Client: One methionine in this site touches three binder side chains at once. The target is the copper chaperone PCu(A)C from the Bacteroidota/Chlorobiota group, possibly a single domain of it, and the binder is a nanobody.

Target: MAPSTPEVAELTATITDDAFVVDGAWARVGMQGGMSAAYFTISNGLDQDDVLLGATSSVAQATEVHETYDAGEGMMGMRERESLPIAANSLTEFRQGGLHVMFLRLTEELSEGDEVQFTLEFENAGDVTVTAPVRMR

Starting nanobody: QVQLQESGGGLVQPGGSLRLSCAASGTIISDDVMGWYRQAPGKERELVASIFTATYTDYAESVEGRFTISRDNVKNTLYLQMNSLKPEDTAMYYCRDAEYGSWGQGTQVTVSS

A model of the two together, with the target as the first chain:
Amino acid sequence: MAPSTPEVAELTATITDDAFVVDGAWARVGMQGGMSAAYFTISNGLDQDDVLLGATSSVAQATEVHETYDAGEGMMGMRERESLPIAANSLTEFRQGGLHVMFLRLTEELSEGDEVQFTLEFENAGDVTVTAPVRMR
Amino acid sequence: QVQLQESGGGLVQPGGSLRLSCAASGTIISDDVMGWYRQAPGKERELVASIFTATYTDYAESVEGRFTISRDNVKNTLYLQMNSLKPEDTAMYYCRDAEYGSWGQGTQVTVSS
Repeated sequence: MAPSTPEVAELTATITDDAFVVDGAWARVGMQGGMSAAYFTISNGLDQDDVLLGATSSVAQATEVHETYDAGEGMMGMRERESLPIAANSLTEFRQGGLHVMFLRLTEELSEGDEVQFTLEFENAGDVTVTAPVRMR
Repeated sequence: QVQLQESGGGLVQPGGSLRLSCAASGTIISDDVMGWYRQAPGKERELVASIFTATYTDYAESVEGRFTISRDNVKNTLYLQMNSLKPEDTAMYYCRDAEYGSWGQGTQVTVSS
């Protein structure tokens, strides 16, 4: 079976003027007790810098902001970001191979066709609740 | 289709070590979320170790500090190094990929004198 992951049409993400928006969210399938991740774009269309302080979700025992990085020699590393600056008038992309929200010790299996809900905590914008479809990568 | 083939099980004494292997085809394990499960007689399968994509790992409390999950991207093979084995580790061990939900056929680990 060839993988039949529908490619989300790549939107040319643009900043929504005078708004703070989280858009394009999706989450990976995942095993109960295991790990998964969510991806999205943050559009800060305000004239004010912000800071992403963390994330929460009932689908996991812990929800953290992580970054995958090139550790050299073909090795990839991953580290938690306890905070992440979100500049005024910017797009910040959470994508495979980069920034992501990590779900640790899932309380349930996440299957294609499910939805997950998580909350991003921003210093200025406050809590932003996101609903993301679960799909194969 | 994804195919997973476990090997490396056996009979060991308490305190001993084994390394399990899971050869994978049909998926690239470095891009997947992989896990090791075990099932003891009369019990449900339980996830004991998992690895997210390249390097991030997590373990069940009962095996943390004793088991290490790893992989070889060239061989597309997942490993479970099991040290300080105890009788309660006796089980059939399975690898699984999250993306396709595939299971291997399992490899038996028996820890007994």

Consultant: That is target M35, on a strand, against the binder's CDR2 residues F52, Y56 and D58. Nearby, CDR1 and CDR3 meet target R28 and R137, while CDR3 and the framework meet target M31. Numbering runs sequentially along each chain, without an antibody scheme. Every structure and binding effect here is computed, not measured.

Client: What do Y56F and G101K do?

Consultant: Together they are predicted to boost binding, making this variant the incumbent. In CDR2, F56 keeps the tyrosine's packing against target M35, H66, M78, M102 and L104, so the hydroxyl seems dispensable on this largely greasy patch. In CDR3, the glycine has no steady contact, whereas K101 forms a salt bridge with target E109 and a hydrogen bond with S111. Either change could be responsible.

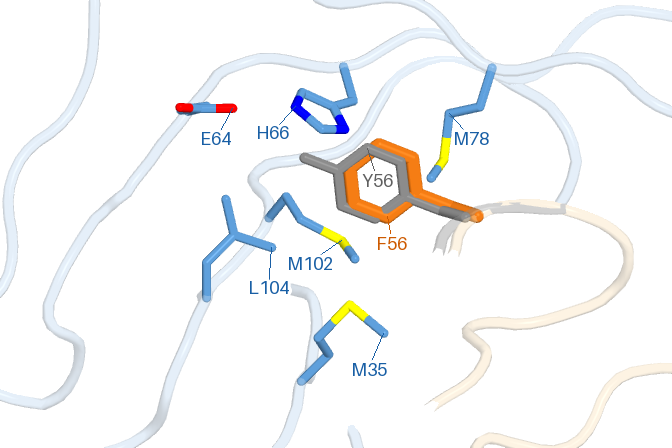
Y56F near target M35, H66, M78 and M102, with the old side chain gray, the new one orange and target residues blue. These views use one predicted model apiece and draw its polar contacts as dashes; the description keeps to bonds found in a majority of the models.

Client: And T55V in CDR2?

Consultant: Predicted binding hardly moves, so T55 stays. Threonine hydrogen-bonds to the backbone of target M76, while valine packs against M76, G77 and M78, perhaps an even trade.

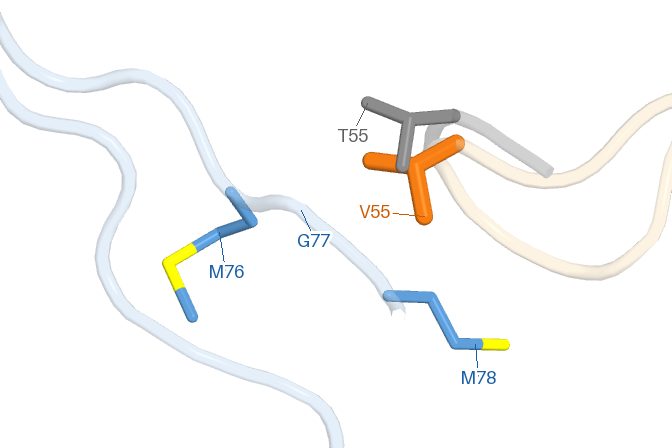
T55V beside target M76, G77 and M78.

Client: How about A98L with E99F in CDR3?

Consultant: The variant is predicted to bind far worse and is dropped. In the incumbent, both residues touch target V29, and E99 also contacts M136 and holds R137 by a salt bridge and a hydrogen bond. No reliable pose emerges afterward, so crowding and the lost charge are only possible explanations.

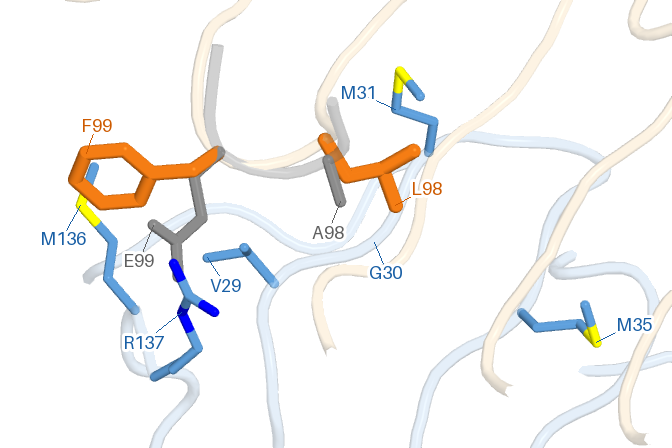
A98L and E99F laid onto the earlier pose, near target V29, M31, M136 and R137.

Client: What about V33I and Y59R?

Consultant: This pair is predicted to bind better and becomes the incumbent. In CDR1, V33 only grazes target R28 and M35, while the longer isoleucine packs against R28. In CDR2, R59 keeps the tyrosine's backbone hydrogen bond to target R105. The added packing may help, but it isn't isolated, and the gain comes despite losing K101's salt bridge and binder I28's hydrogen bond to target R137.

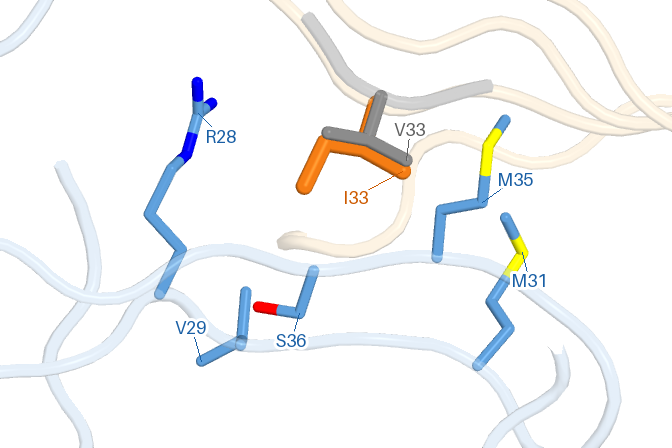
V33I near target R28, M35 and S36.

Client: Suppose we combine D31L and S50G?

Consultant: That is predicted to diminish binding sharply, so neither is kept. In CDR1, D31's backbone hydrogen-bonds to target R28, but L31 has no steady contact. Position 50 in CDR2 only brushes the target either way. Binder E99 also loses contacts with target V29 and R137, and a new salt bridge from binder D32 to R28 apparently cannot compensate.

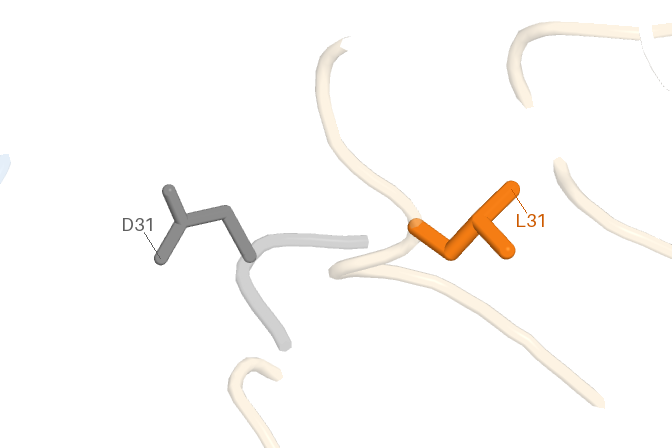
D31L, with the old binder laid onto the new pose and no target residue close enough to draw.

Client: What happens with E99D?

Consultant: Binding is predicted to stay about level, and E99 remains. The shorter acid keeps the salt bridge to target R28 and packing on R137, but gives up its polar bonds to R137 and its contacts with V29 and M136. The charge near R28 may matter more than reach.

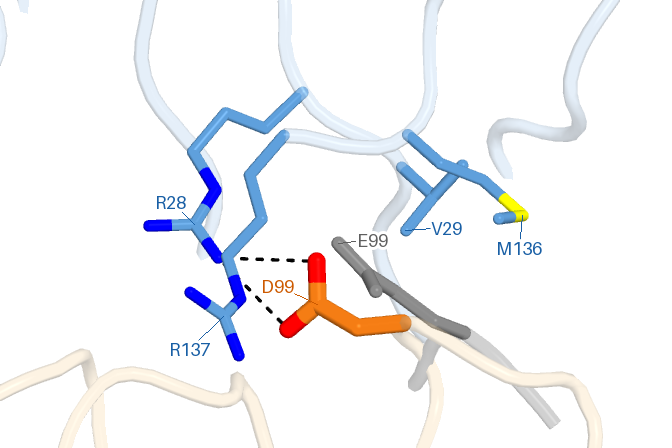
E99D among target R28, V29, M136 and R137.

Client: And T55D?

Consultant: It is predicted to boost binding and joins the incumbent. T55 by now only skims target M76, and the aspartate has no steady contact. Elsewhere, binder K101 regains its salt bridge with target E109, while F56 loses target L104. The local contacts don't explain the gain.

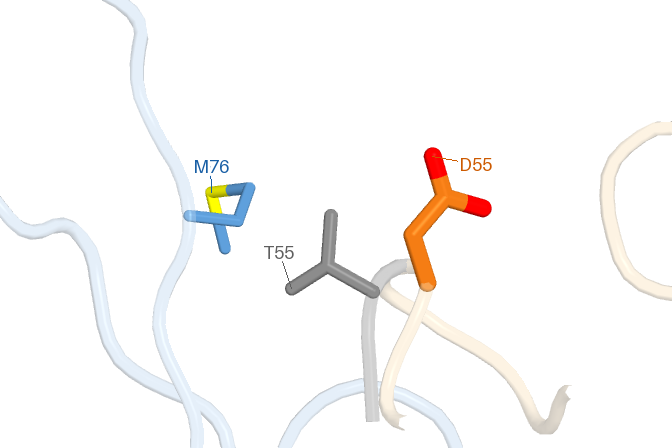
T55D near target M76.

Client: How do D31S and M34A fare in CDR1?

Consultant: They are predicted to bind worse and are set aside. Serine loses D31's backbone hydrogen bonds to target R28 and R137, while position 34 is marginal to target M31 before and after. Binder A98 and E99 lose contacts too, so the loops may settle differently.

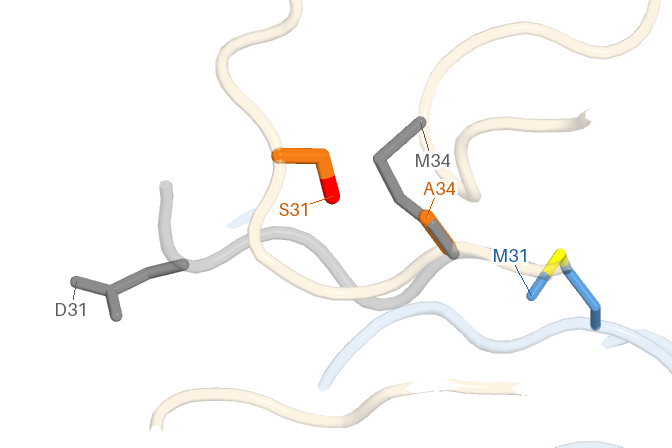
D31S and M34A near target M31, with the old binder laid onto the new pose.

Client: What of I51T in CDR2?

Consultant: The change is predicted to diminish binding, so I51 stays. Both residues only brush target M35, leaving the drop unexplained by contacts. Isoleucine may support the nanobody's own core.

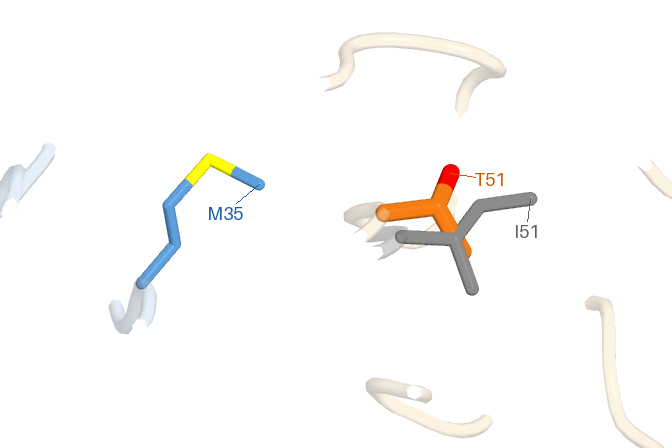
I51T near target M35.

Client: And S50M with A98R?

Consultant: The variant is predicted to bind much worse and is discarded. In the incumbent, S50 lies just off target G34 and M35, and A98 rests against target M31. Long side chains may not fit there, but without a dependable pose that remains a guess.

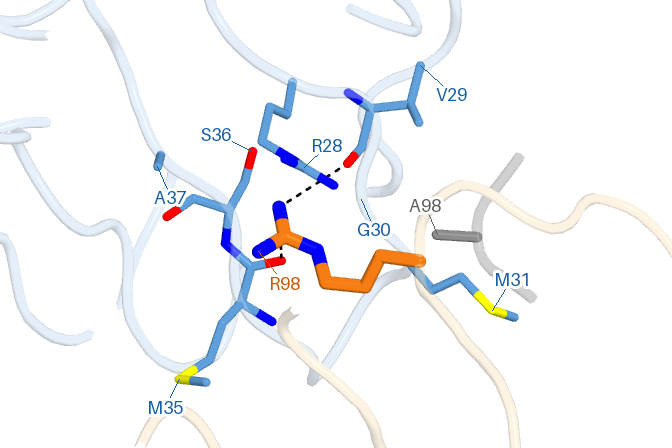
A98R near target R28, V29, M31 and M35.

Client: What does M34I do?

Consultant: It is predicted to diminish binding, and the incumbent stands. The methionine's faint contact with target M31 disappears, and binder A98 shifts from M31 to target V29. Since M34A also accompanies that loss of A98 packing, M34 may help position CDR3.

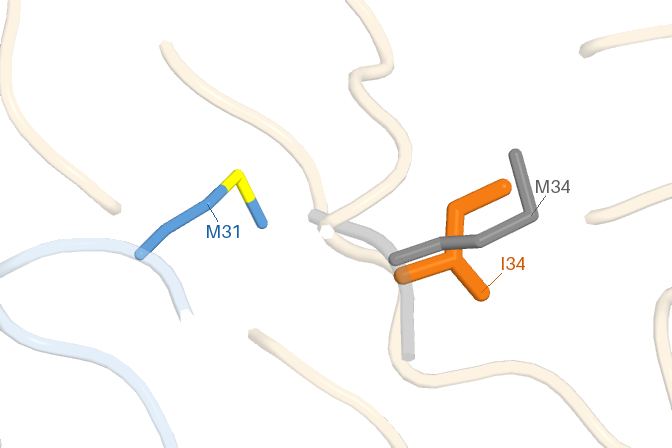
M34I near target M31.

Client: How about I33Y plus F52M?

Consultant: Predicted binding is worse, so both are rejected. Y33 keeps isoleucine's contact with target R28 and adds M35 and S36. However, F52 covers target M35, S36, A37, M78 and M102, whereas methionine reaches only M35 and M102. Losing the broad ring is a plausible cause, though binder D31 also loses its bond to target R137.

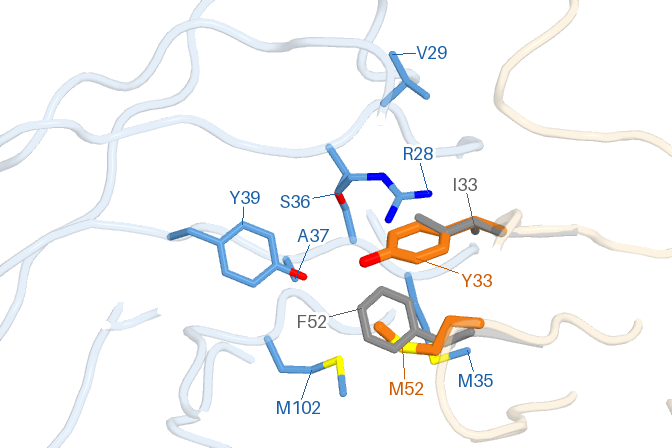
I33Y and F52M near target R28, M35, S36, A37 and M102.

Client: And A54P with D58A in CDR2?

Consultant: These are predicted to diminish binding and aren't carried forward. Proline keeps the alanine's contact with target M76 but loses M78. A58 still touches target M35 but cannot form the salt bridge to R105, and binder R59's hydrogen bond to R105 goes too. That loosened hold may be the cost, though proline could contribute.

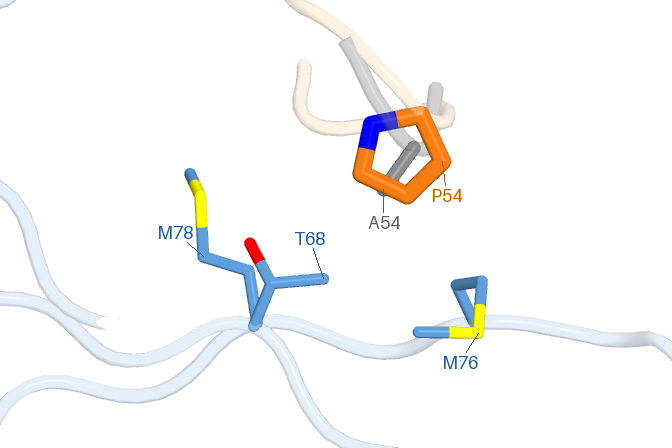
A54P near target T68, M76 and M78.

Client: What if D31L is paired with I51F?

Consultant: The pair is predicted to bind worse, leaving the incumbent in place. L31 loses the backbone bonds to target R28 and R137, and position 51 still only grazes target M35. Either could hurt, even though binder D32 and E99 gain salt bridges to target R28 and R137, respectively.

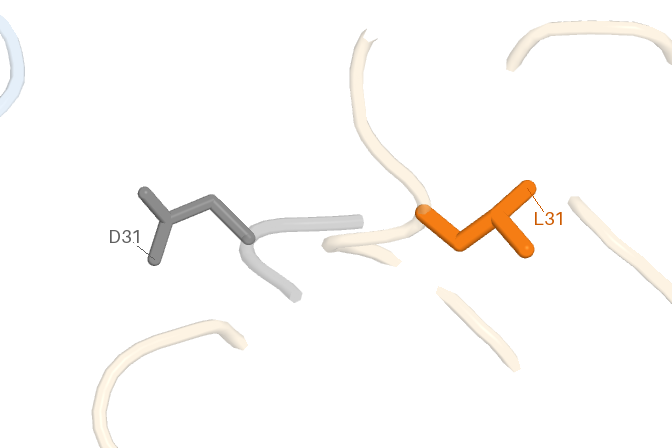
D31L in the variant with I51F, with the old binder laid onto the new pose and no target residue close enough to draw.

Client: What about D32L and T57V?

Consultant: Predicted binding is essentially unchanged, so neither is adopted. In CDR1, D32 only skims target R28 and R137, while leucine packs against R137. In CDR2, position 57 stays marginal to target M35. Binder E99 gains a salt bridge to R137, yet the extra contacts bring no clear benefit.

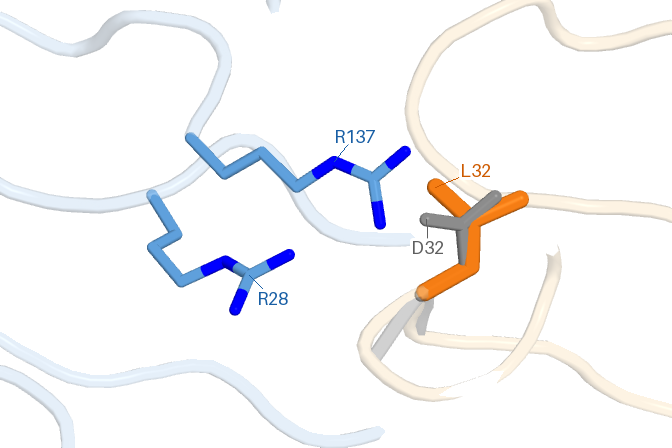
D32L beside target R28 and R137.

Client: And I28T in CDR1?

Consultant: It makes no appreciable predicted difference, and I28 stays. Both residues scarcely reach target R137. Binder D31 loses its bond to R137, suggesting that this bond alone is not decisive.

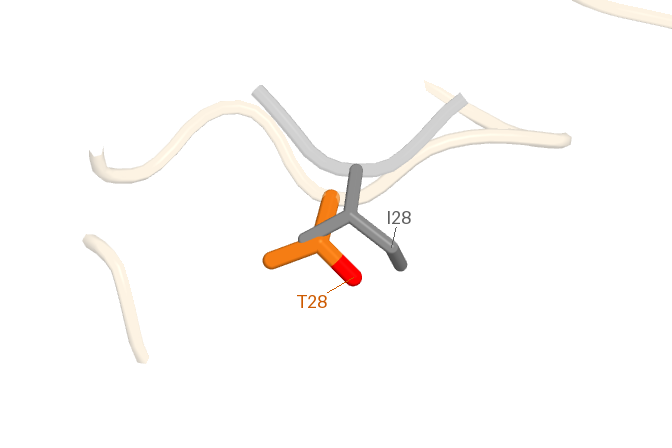
I28T, with no target residue close enough to draw.

Client: Which design comes out best overall?

Consultant: The one carrying V33I, T55D, Y56F, Y59R and G101K. It is predicted to bind far better than the start, with a confidently modelled interface.

Final nanobody: QVQLQESGGGLVQPGGSLRLSCAASGTIISDDIMGWYRQAPGKERELVASIFTADFTDRAESVEGRFTISRDNVKNTLYLQMNSLKPEDTAMYYCRDAEYKSWGQGTQVTVSS

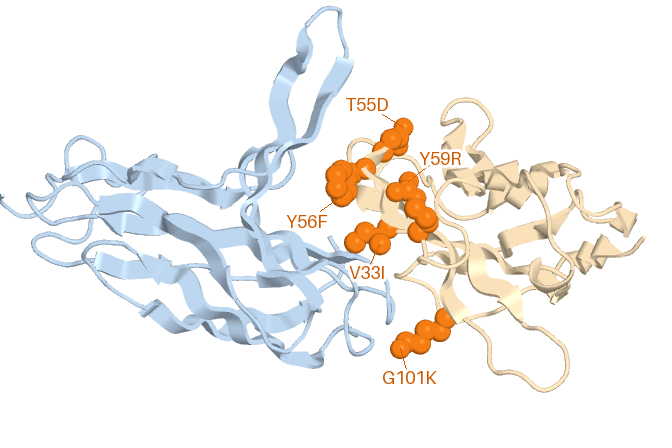
The final complex, with the target pale blue, the binder pale orange and side chains that differ from the start as orange spheres.

Client: So what does this target want from a binder?

Consultant: The predictions favor aromatic rings at binder positions 52 and 56 over target M35, M78 and M102, with alanine at 54 beside them. Around that patch they favor complementary charges: binder D58 for target R105, R96 and K101 for target E109, and either acid at 99 for target R28. Binder D31 and I33 also meet R28, while framework Y37 and a small A98 rest against target M31. Aspartate is favored at 55, without a direct contact to explain it.

They argue against replacing binder M34 or I51, although both scarcely touch the target. Replacing D31, F52 or D58, or enlarging S50 or A98, also looks unfavorable, but that evidence comes only from paired changes.